Student: The target is a PIN domain-containing protein from Pleurocapsales: MKYLLDTHSLLWAVFEPDKLSTKAQKIISDQNNIICVSLISLWEISIKQNIGRLDIPKGFFEVVREGGFEMLSLTIPQIQQYRTLPLHHRDPFDRILVVQARQQKLILITRDSEISKYDVKIVKA
The starting nanobody is: QVQLVESGGGLVQAGGSLRLSCAASGFTSSIITMGWYRQAPGKEREFVAAIVRESGITYYADSVKGRFTISRDNAKNTVYLQMNSLKPEDTAVYYCAVRLGVILFSVDAMDYWGQGTQVTVSS

The predicted pose of the binder on its target:
Amino acid sequence: MKYLLDTHSLLWAVFEPDKLSTKAQKIISDQNNIICVSLISLWEISIKQNIGRLDIPKGFFEVVREGGFEMLSLTIPQIQQYRTLPLHHRDPFDRILVVQARQQKLILITRDSEISKYDVKIVKA
Amino acid sequence: QVQLVESGGGLVQAGGSLRLSCAASGFTSSIITMGWYRQAPGKEREFVAAIVRESGITYYADSVKGRFTISRDNAKNTVYLQMNSLKPEDTAVYYCAVRLGVILFSVDAMDYWGQGTQVTVSS
Repeated sequence: MKYLLDTHSLLWAVFEPDKLSTKAQKIISDQNNIICVSLISLWEISIKQNIGRLDIPKGFFEVVREGGFEMLSLTIPQIQQYRTLPLHHRDPFDRILVVQARQQKLILITRDSEISKYDVKIVKA
Repeated sequence: QVQLVESGGGLVQAGGSLRLSCAASGFTSSIITMGWYRQAPGKEREFVAAIVRESGITYYADSVKGRFTISRDNAKNTVYLQMNSLKPEDTAVYYCAVRLGVILFSVDAMDYWGQGTQVTVSS
């Protein structure tokens, strides 16, 4: 099965795995699953570091790159689909992750209950 | 066959030091991380330290930061744990473990375990 971590779930997986639900931990640890990380999440983290809202240890981006994740880039079709996404959620980073998960048929790992309003499969983080 | 062989455990007085080694062999898939975990009597196994094999970036449990140092020798497929300023609460069986999947340091995420080496710190 293919899964997509949202930004908070990625941070928890790398730094605070005990904060992930038992189900999410089991899914992420299973080698038969493909765990995806979007470059959009890395960009959001970089923005939060720039504005002082997030303190991340040095080398985090190298850890993610080398961490066995499948990295997802943003595509033009995804940008085009974004404009038609209903406004259940206002965070542009989370909204683009929903688009990526729908287009690539990924199960989104998230704790955000607003995401369940979209036509996307979720696992609670 | 896949093997993880720990060595370097023993009895030491509080404030002393030990160096643990773990040699990995028989792996056909790439090792993503190598790490050390410990289990004290009556307690659950817990994370101590890990190293990303390729980059050498390290992680530590809060309880050992500043006292323990993990390192690796990729040519020998070996990971080390230098344990300084040892305390009686560090007494445990120390296990080497490897992760072949995505980075996750929880006990349940580890793919292979060594047999463990006893570390006993007397007061």

Tutor: All structures and outcomes here come from computation, with nothing measured by experiment.

Student: Numbering the nanobody sequentially, is predicted binding worse or better with I103→D + L104→W + F105→R?

Tutor: Far worse. In the starting CDR3 loop, I103 lies against the target's V63 and G67, L104 meets its A13, I28 and S29, and F105 grazes its V14. The mutant cannot be placed reliably. Two charges and a bulky ring probably suit this largely nonpolar surface poorly, though their effects cannot be separated.

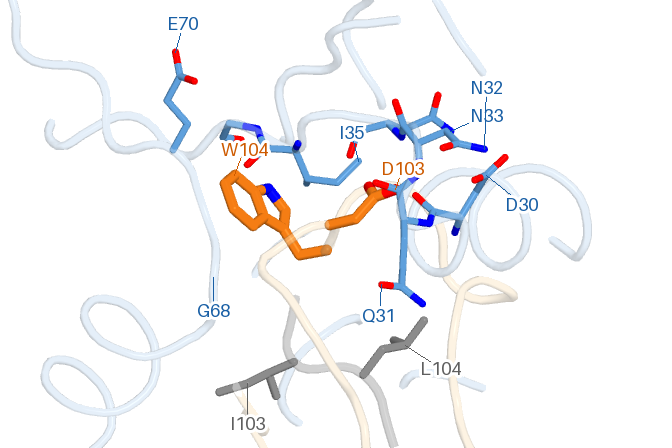
L104→W + I103→D overlaid on the earlier pose near target I35, G68 and E70, with old side chains gray, new ones orange and target residues blue. Only one of the repeated predictions is pictured each time, with dashes for its possible hydrogen bonds; the text follows the consensus of the predictions, so the two can differ.

Student: What's the predicted binding outcome of R99→K + L104→D + D108→R?

Tutor: A large reduction, so the starting design stays. Binder R99 hydrogen-bonds to the backbone of target I28 and S29, while D108 has no stable partner. No dependable arrangement emerges for the mutant. Lysine may not reproduce arginine's bonding geometry, and aspartate at 104 would bring charge to a nonpolar contact.

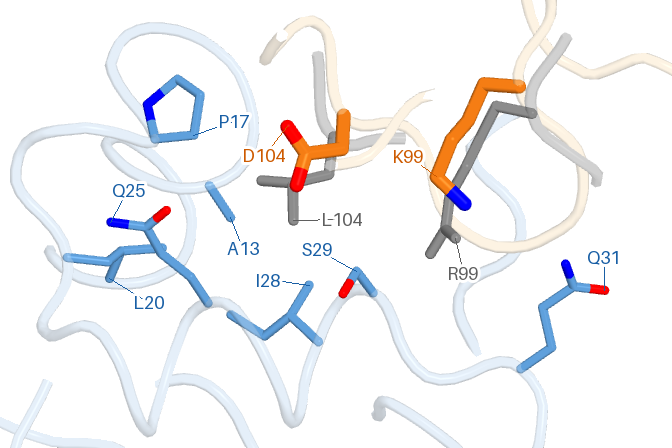
L104→D + R99→K beside target A13, I28 and S29.

Student: Should I103→F be considered a downgrade?

Tutor: No, it is a large predicted upgrade and becomes the best design so far. F103 keeps isoleucine's contacts with target V63 and G67, including the backbone hydrogen bond to G67, and also reaches V14. Binder L104 and F105 now settle against V14 too, and Y59 reaches target P57. Fuller hydrophobic packing seems to outweigh the loss of binder S55's hydrogen bonds to target E66 and L104's contact with S29.

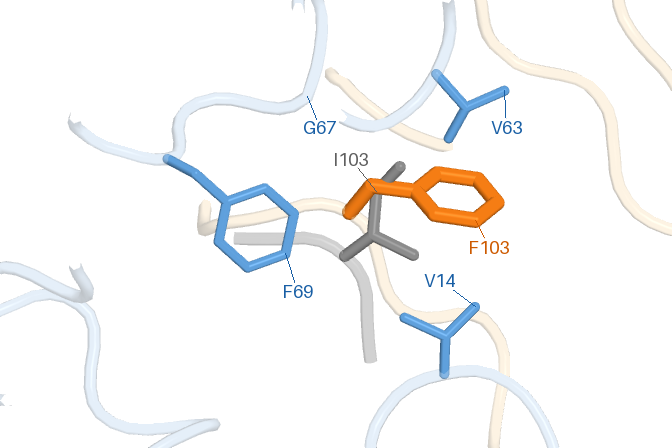
I103→F among target V14, V63, G67 and F69.

Student: Is V52→T + Y59→F + G101→S a gain, a loss or neutral for binding?

Tutor: A predicted gain, and all three changes carry forward. In CDR2, V52 touches target V63, whereas the similarly sized T52 hydrogen-bonds to E66. F59 retains target F15 and V63 and trades P57 for V14, which binder L104 and F105 relinquish. S101, like the glycine, only brushes the target. The new polar contact plausibly helps, but no change is tested alone.

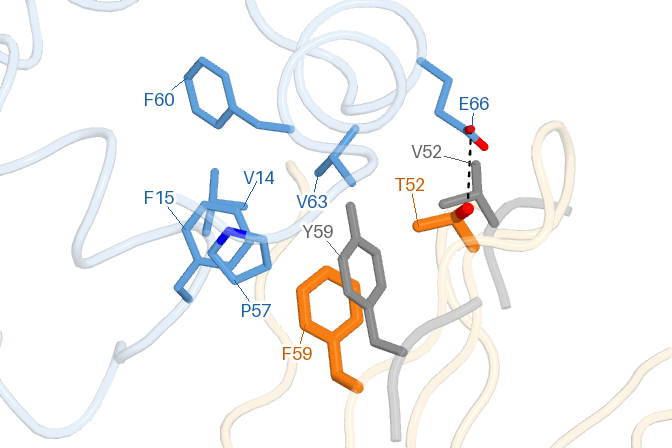
Y59→F + V52→T with target V14, F15, V63 and E66.

Student: Is modelled binding worse or better with I32→T + T52→I + D111→G?

Tutor: Much worse. In the best design so far, I32 in CDR1 rests on target G67, while T52 and D111 hydrogen-bond to target E66 and Q31. The mutant's placement is uncertain, but isoleucine and glycine cannot make side-chain hydrogen bonds, which may contribute.

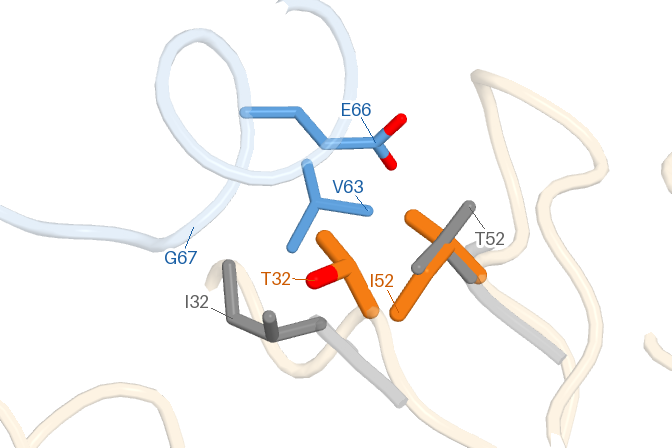
T52→I + I32→T overlaid on the earlier pose near target V63, E66 and G67.

Student: What does V102→N do to binding?

Tutor: It brings a predicted reduction. Both side chains touch target I35 and F69, so the contacts alone don't explain it. A reasonable inference is that asparagine's amide gives up water without finding a polar partner among these hydrophobic neighbors.

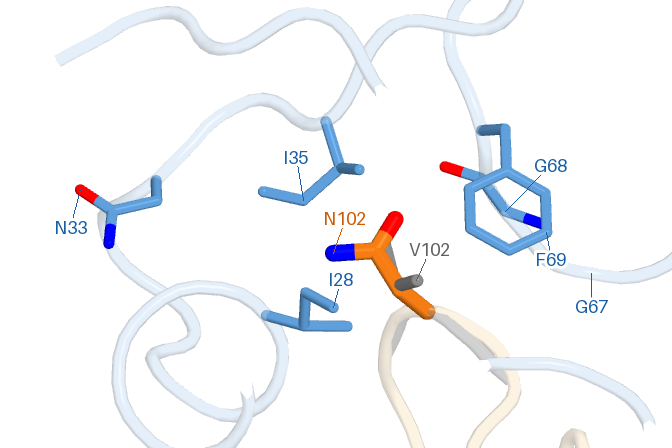
V102→N beside target I28, I35 and F69.

Student: Is R99→Q + S101→F + D111→M a downgrade from the best design so far?

Tutor: Yes, a large predicted downgrade. F101 gains contact with target S29 and Q31, but Q99 and M111 disengage, giving up the hydrogen bonds to target I28, S29 and Q31. Binder D108 also comes near target D18, another negative charge. The added ring apparently cannot compensate.

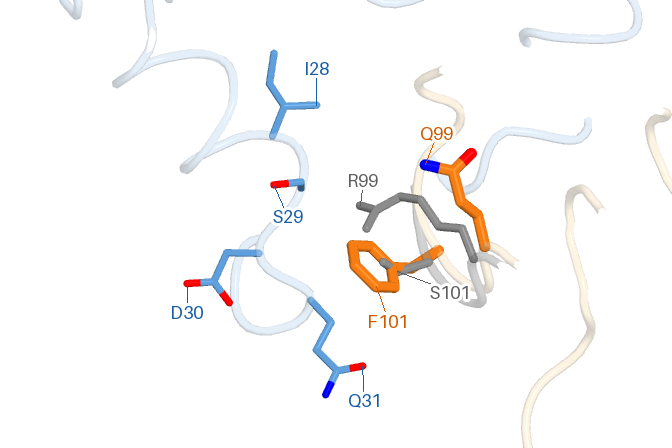
S101→F + R99→Q along target I28, S29, D30 and Q31.

Student: How would you label T33→A + I57→V + F105→Y: gain, loss or neutral?

Tutor: A gain in predicted binding, making this the best design so far. F105 leans on target F15 and P17; Y105 keeps P17 and hydrogen-bonds to the backbone of F15. V57 retains target G59 and V63 but loses E62, and neither residue at 33 makes lasting contact. Tyrosine's hydroxyl is an attractive explanation, although the credit belongs to the set.

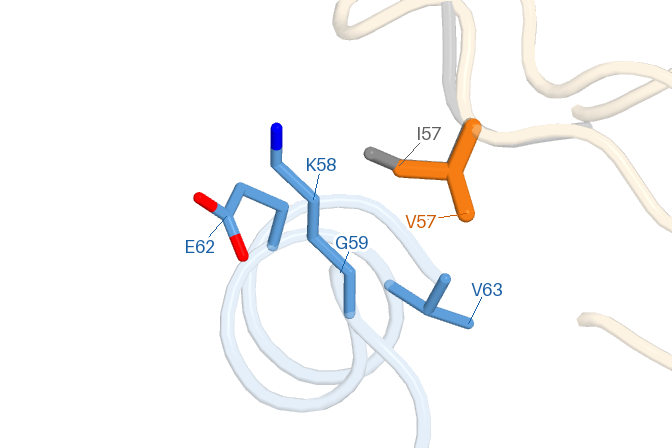
I57→V next to target G59, E62 and V63.

Student: Is binding expected to be worse or better with T52→S + R53→H + F103→D?

Tutor: Far worse. Beforehand, T52 bonds to target E66, R53 skims it, and F103 covers target V14, V63 and G67. The mutant has no trustworthy fit. Replacing that ring with a carboxylate is the likeliest cause, with the other changes possibly contributing.

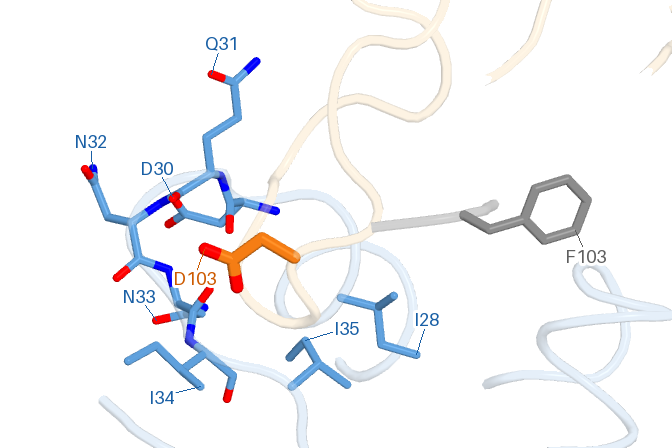
F103→D overlaid on the earlier pose, with target I28, Q31 and I35.

Student: What's the binding outcome of S55→A + R99→E + F103→I?

Tutor: A large predicted reduction, with no reliable complex to inspect. Here S55 hydrogen-bonds to target E66, and alanine lacks its hydroxyl. Glutamate cannot donate R99's bonds to the target backbone, and isoleucine undoes the favorable change at 103. Several parts of the interface probably suffer at once.

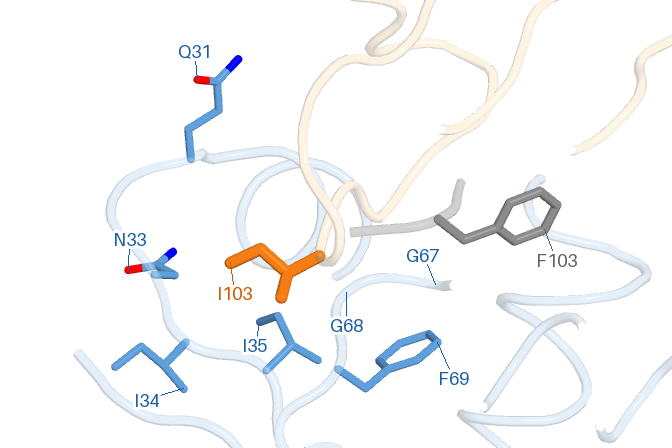
F103→I overlaid on the earlier pose near target I35, G67 and F69.

Student: Should F103→Q + Y105→M + D111→R count as a downgrade?

Tutor: Yes, a severe one in the predictions. The changes remove the ring against target V14 and V63, the hydroxyl directed at target F15, and the carboxylate bonded to target Q31. Any of these could matter, and the mutant's position is too doubtful to show what replaces them.

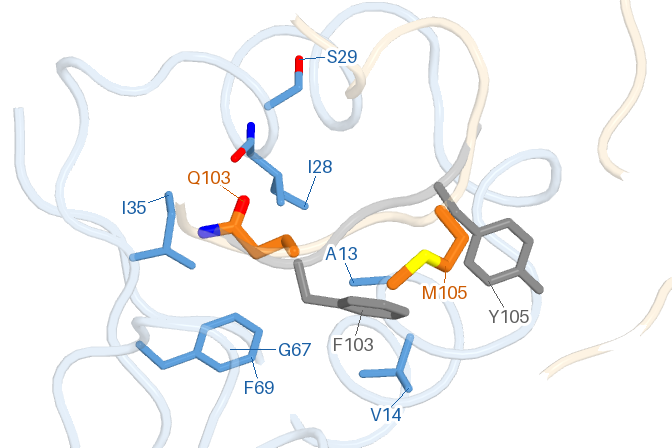
F103→Q + Y105→M with target A13, V14, G67 and F69.

Student: Gain, loss or neutral for E54→I + L100→R + Y105→F?

Tutor: A large loss in computed binding. I54 keeps the backbone hydrogen bond to target E66 and removes a nearby like charge, while position 100 still only grazes target Q31. F105 touches target F15 and P17 but lacks tyrosine's hydrogen bond, and binder T52 loses its packing against E66. These modest differences may contribute, but don't fully explain so large a drop.

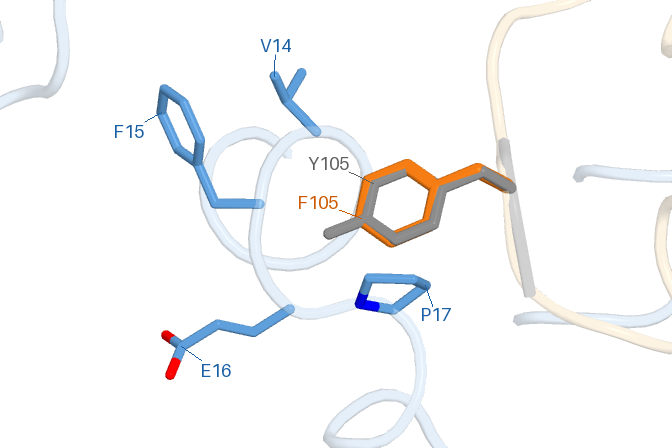
Y105→F beside target V14, F15, E16 and P17.

Student: Does T52→Q + S55→N + Y105→M make predicted binding worse or better?

Tutor: Worse. T52 and S55 both bond to target E66; Q52 instead bonds to the backbone of V63 and E66, and N55 to that of E62. Meanwhile, binder E54 loses its backbone bond to E66, and M105 loses the bond to target F15 and scarcely reaches P17. The new hydrogen bonds seem not to repay those losses.

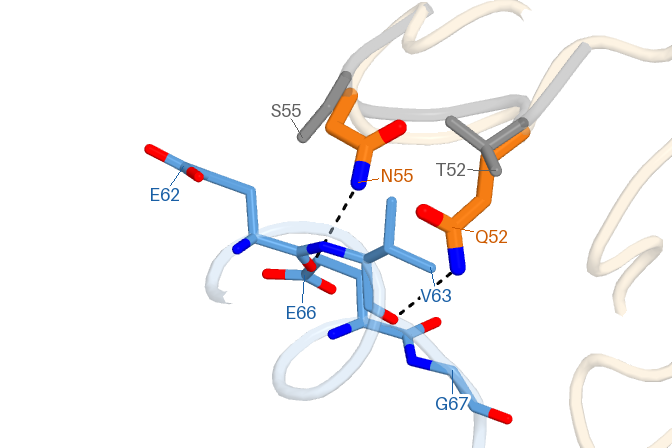
T52→Q + S55→N against target E62, V63, E66 and G67.

Student: What happens to binding with T52→L + E54→F + R99→T?

Tutor: It is predicted to fall sharply. L52 contacts target E62, V63 and E66 without threonine's hydrogen bond, F54 keeps the backbone bond to E66, and T99 lets go of target I28 and S29. The nanobody also shifts, moving its V57 from target G59 and V63 to E62. Losing polar anchors on both sides of the site may be responsible.

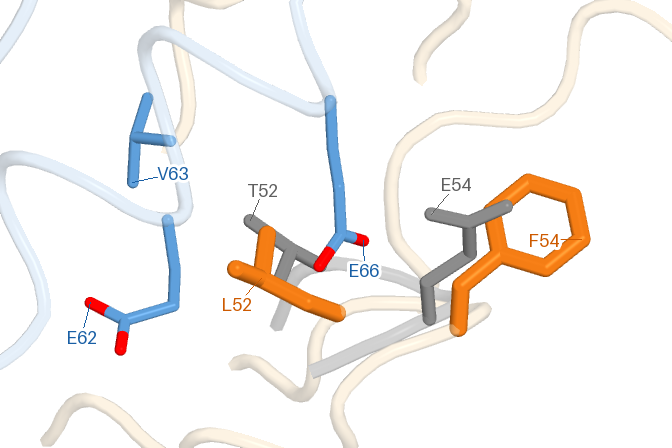
T52→L + E54→F near target E62, V63 and E66.

Student: Is F103→D alone a downgrade from the best design so far?

Tutor: Yes, a large predicted downgrade. Without phenylalanine against target V14, V63 and G67, no convincing bound arrangement remains. This change is therefore sufficient for the kind of drop seen in the earlier mutants containing D103. Aspartate is short and costly to bury, so it probably neither fills nor tolerates this patch.

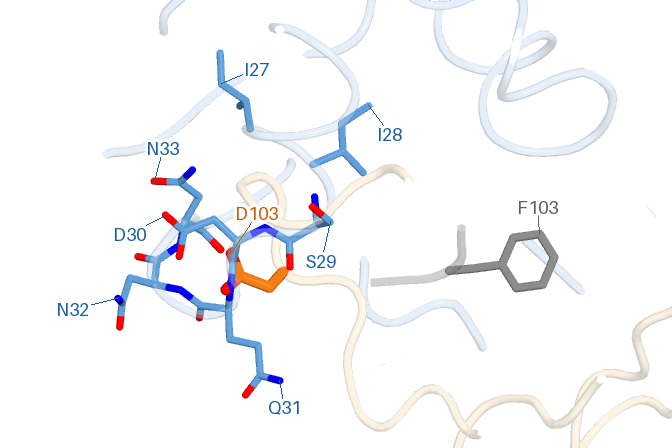
F103→D overlaid on the earlier pose, with target I28, S29, D30 and Q31.

Student: Would you call E54→K + S55→D + L104→S a gain, a loss or neutral?

Tutor: A heavy predicted loss. E54 and S55 normally bond to target E66, and L104 nestles against target A13, P17 and I28; the mutant's contacts are unresolved. Lysine might complement E66, but D55 would bring negative charge beside target E62 and E66, and serine would forfeit most of leucine's nonpolar surface.

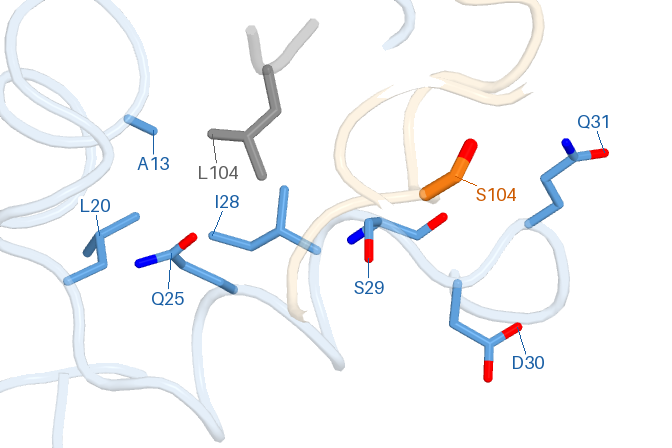
L104→S overlaid on the earlier pose near target A13, L20, Q25 and I28.

Student: Is computed binding worse or better with S55→E + L104→T + S106→Q?

Tutor: Far worse, again without a credible placement. E55 would face the same acidic pair, and threonine is shorter and more polar than L104. Binder S106 touches target P17 and hydrogen-bonds to Q25, a fit that the longer glutamine might disturb.

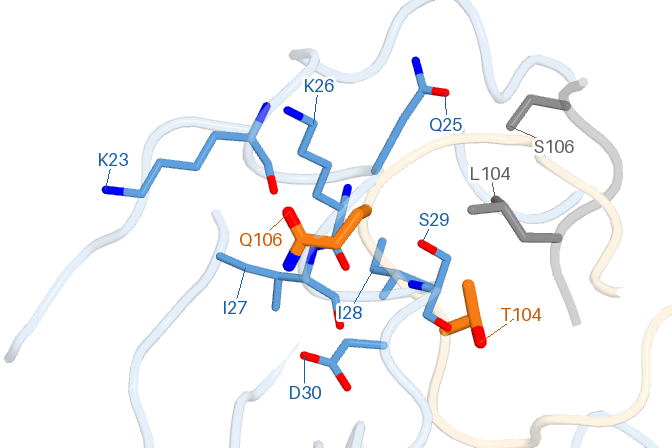
L104→T + S106→Q overlaid on the earlier pose near target Q25, I28 and S29.

Student: What's the expected binding outcome of V102→A?

Tutor: No meaningful shift, so valine stays. Alanine still touches target I35 and F69; binder F103 gains contact with F69, while T52 packs less against E66. Together with the asparagine result, this suggests that being nonpolar matters more at 102 than having valine's bulk.

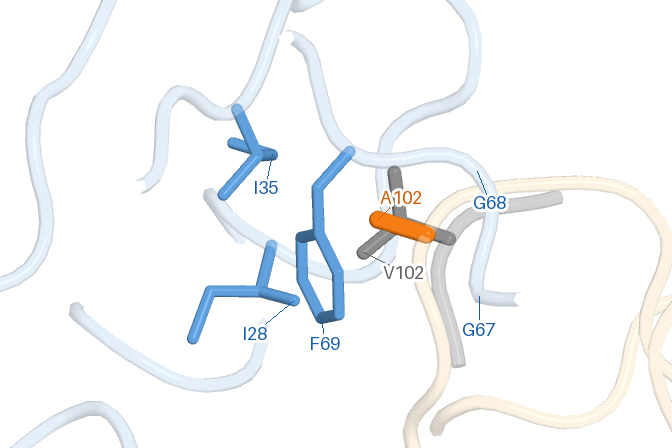
V102→A beside target I28, I35 and F69.

Student: Which design is best overall?

Tutor: The one carrying T33→A + V52→T + I57→V + Y59→F + G101→S + I103→F + F105→Y. It has a confidently modelled interface and is predicted to bind far better than the start. Its sequence is: QVQLVESGGGLVQAGGSLRLSCAASGFTSSIIAMGWYRQAPGKEREFVAAITRESGVTFYADSVKGRFTISRDNAKNTVYLQMNSLKPEDTAVYYCAVRLSVFLYSVDAMDYWGQGTQVTVSS

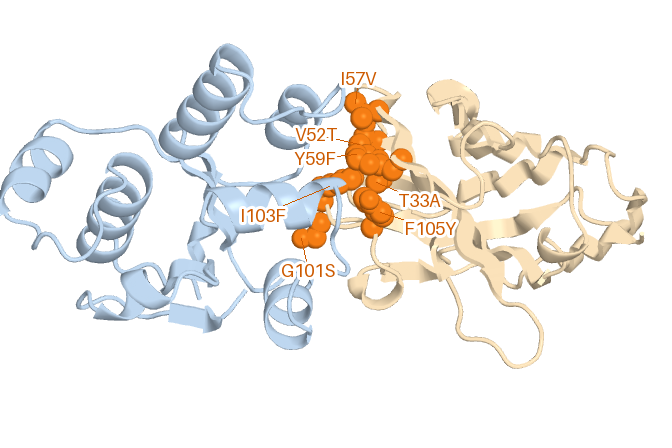
The whole final complex, with the target pale blue, the binder pale orange and side chains that differ from the start as orange spheres.

Student: What does this target want from a binder?

Tutor: The predictions favor a hydrophobic center bordered by hydrogen bonds. The clearest preference is phenylalanine at binder 103, against target V14, V63 and G67, with a small nonpolar residue at 102 facing I35 and F69. Binder L104, F59 and V57 extend that surface.

Around it, they favor small hydroxyl-bearing residues at 52 and 55 for target E66, arginine at 99 for the backbone of I28 and S29, tyrosine at 105 for the backbone of F15, serine at 106 for Q25, and aspartate at 111 for Q31. Outside 102 and 103, these preferences rest on combined changes and are less certain.

The predictions argue against charged or polar side chains at binder 102 to 104, acidic ones at 55, and trading the bordering hydrogen bonds for hydrophobic bulk.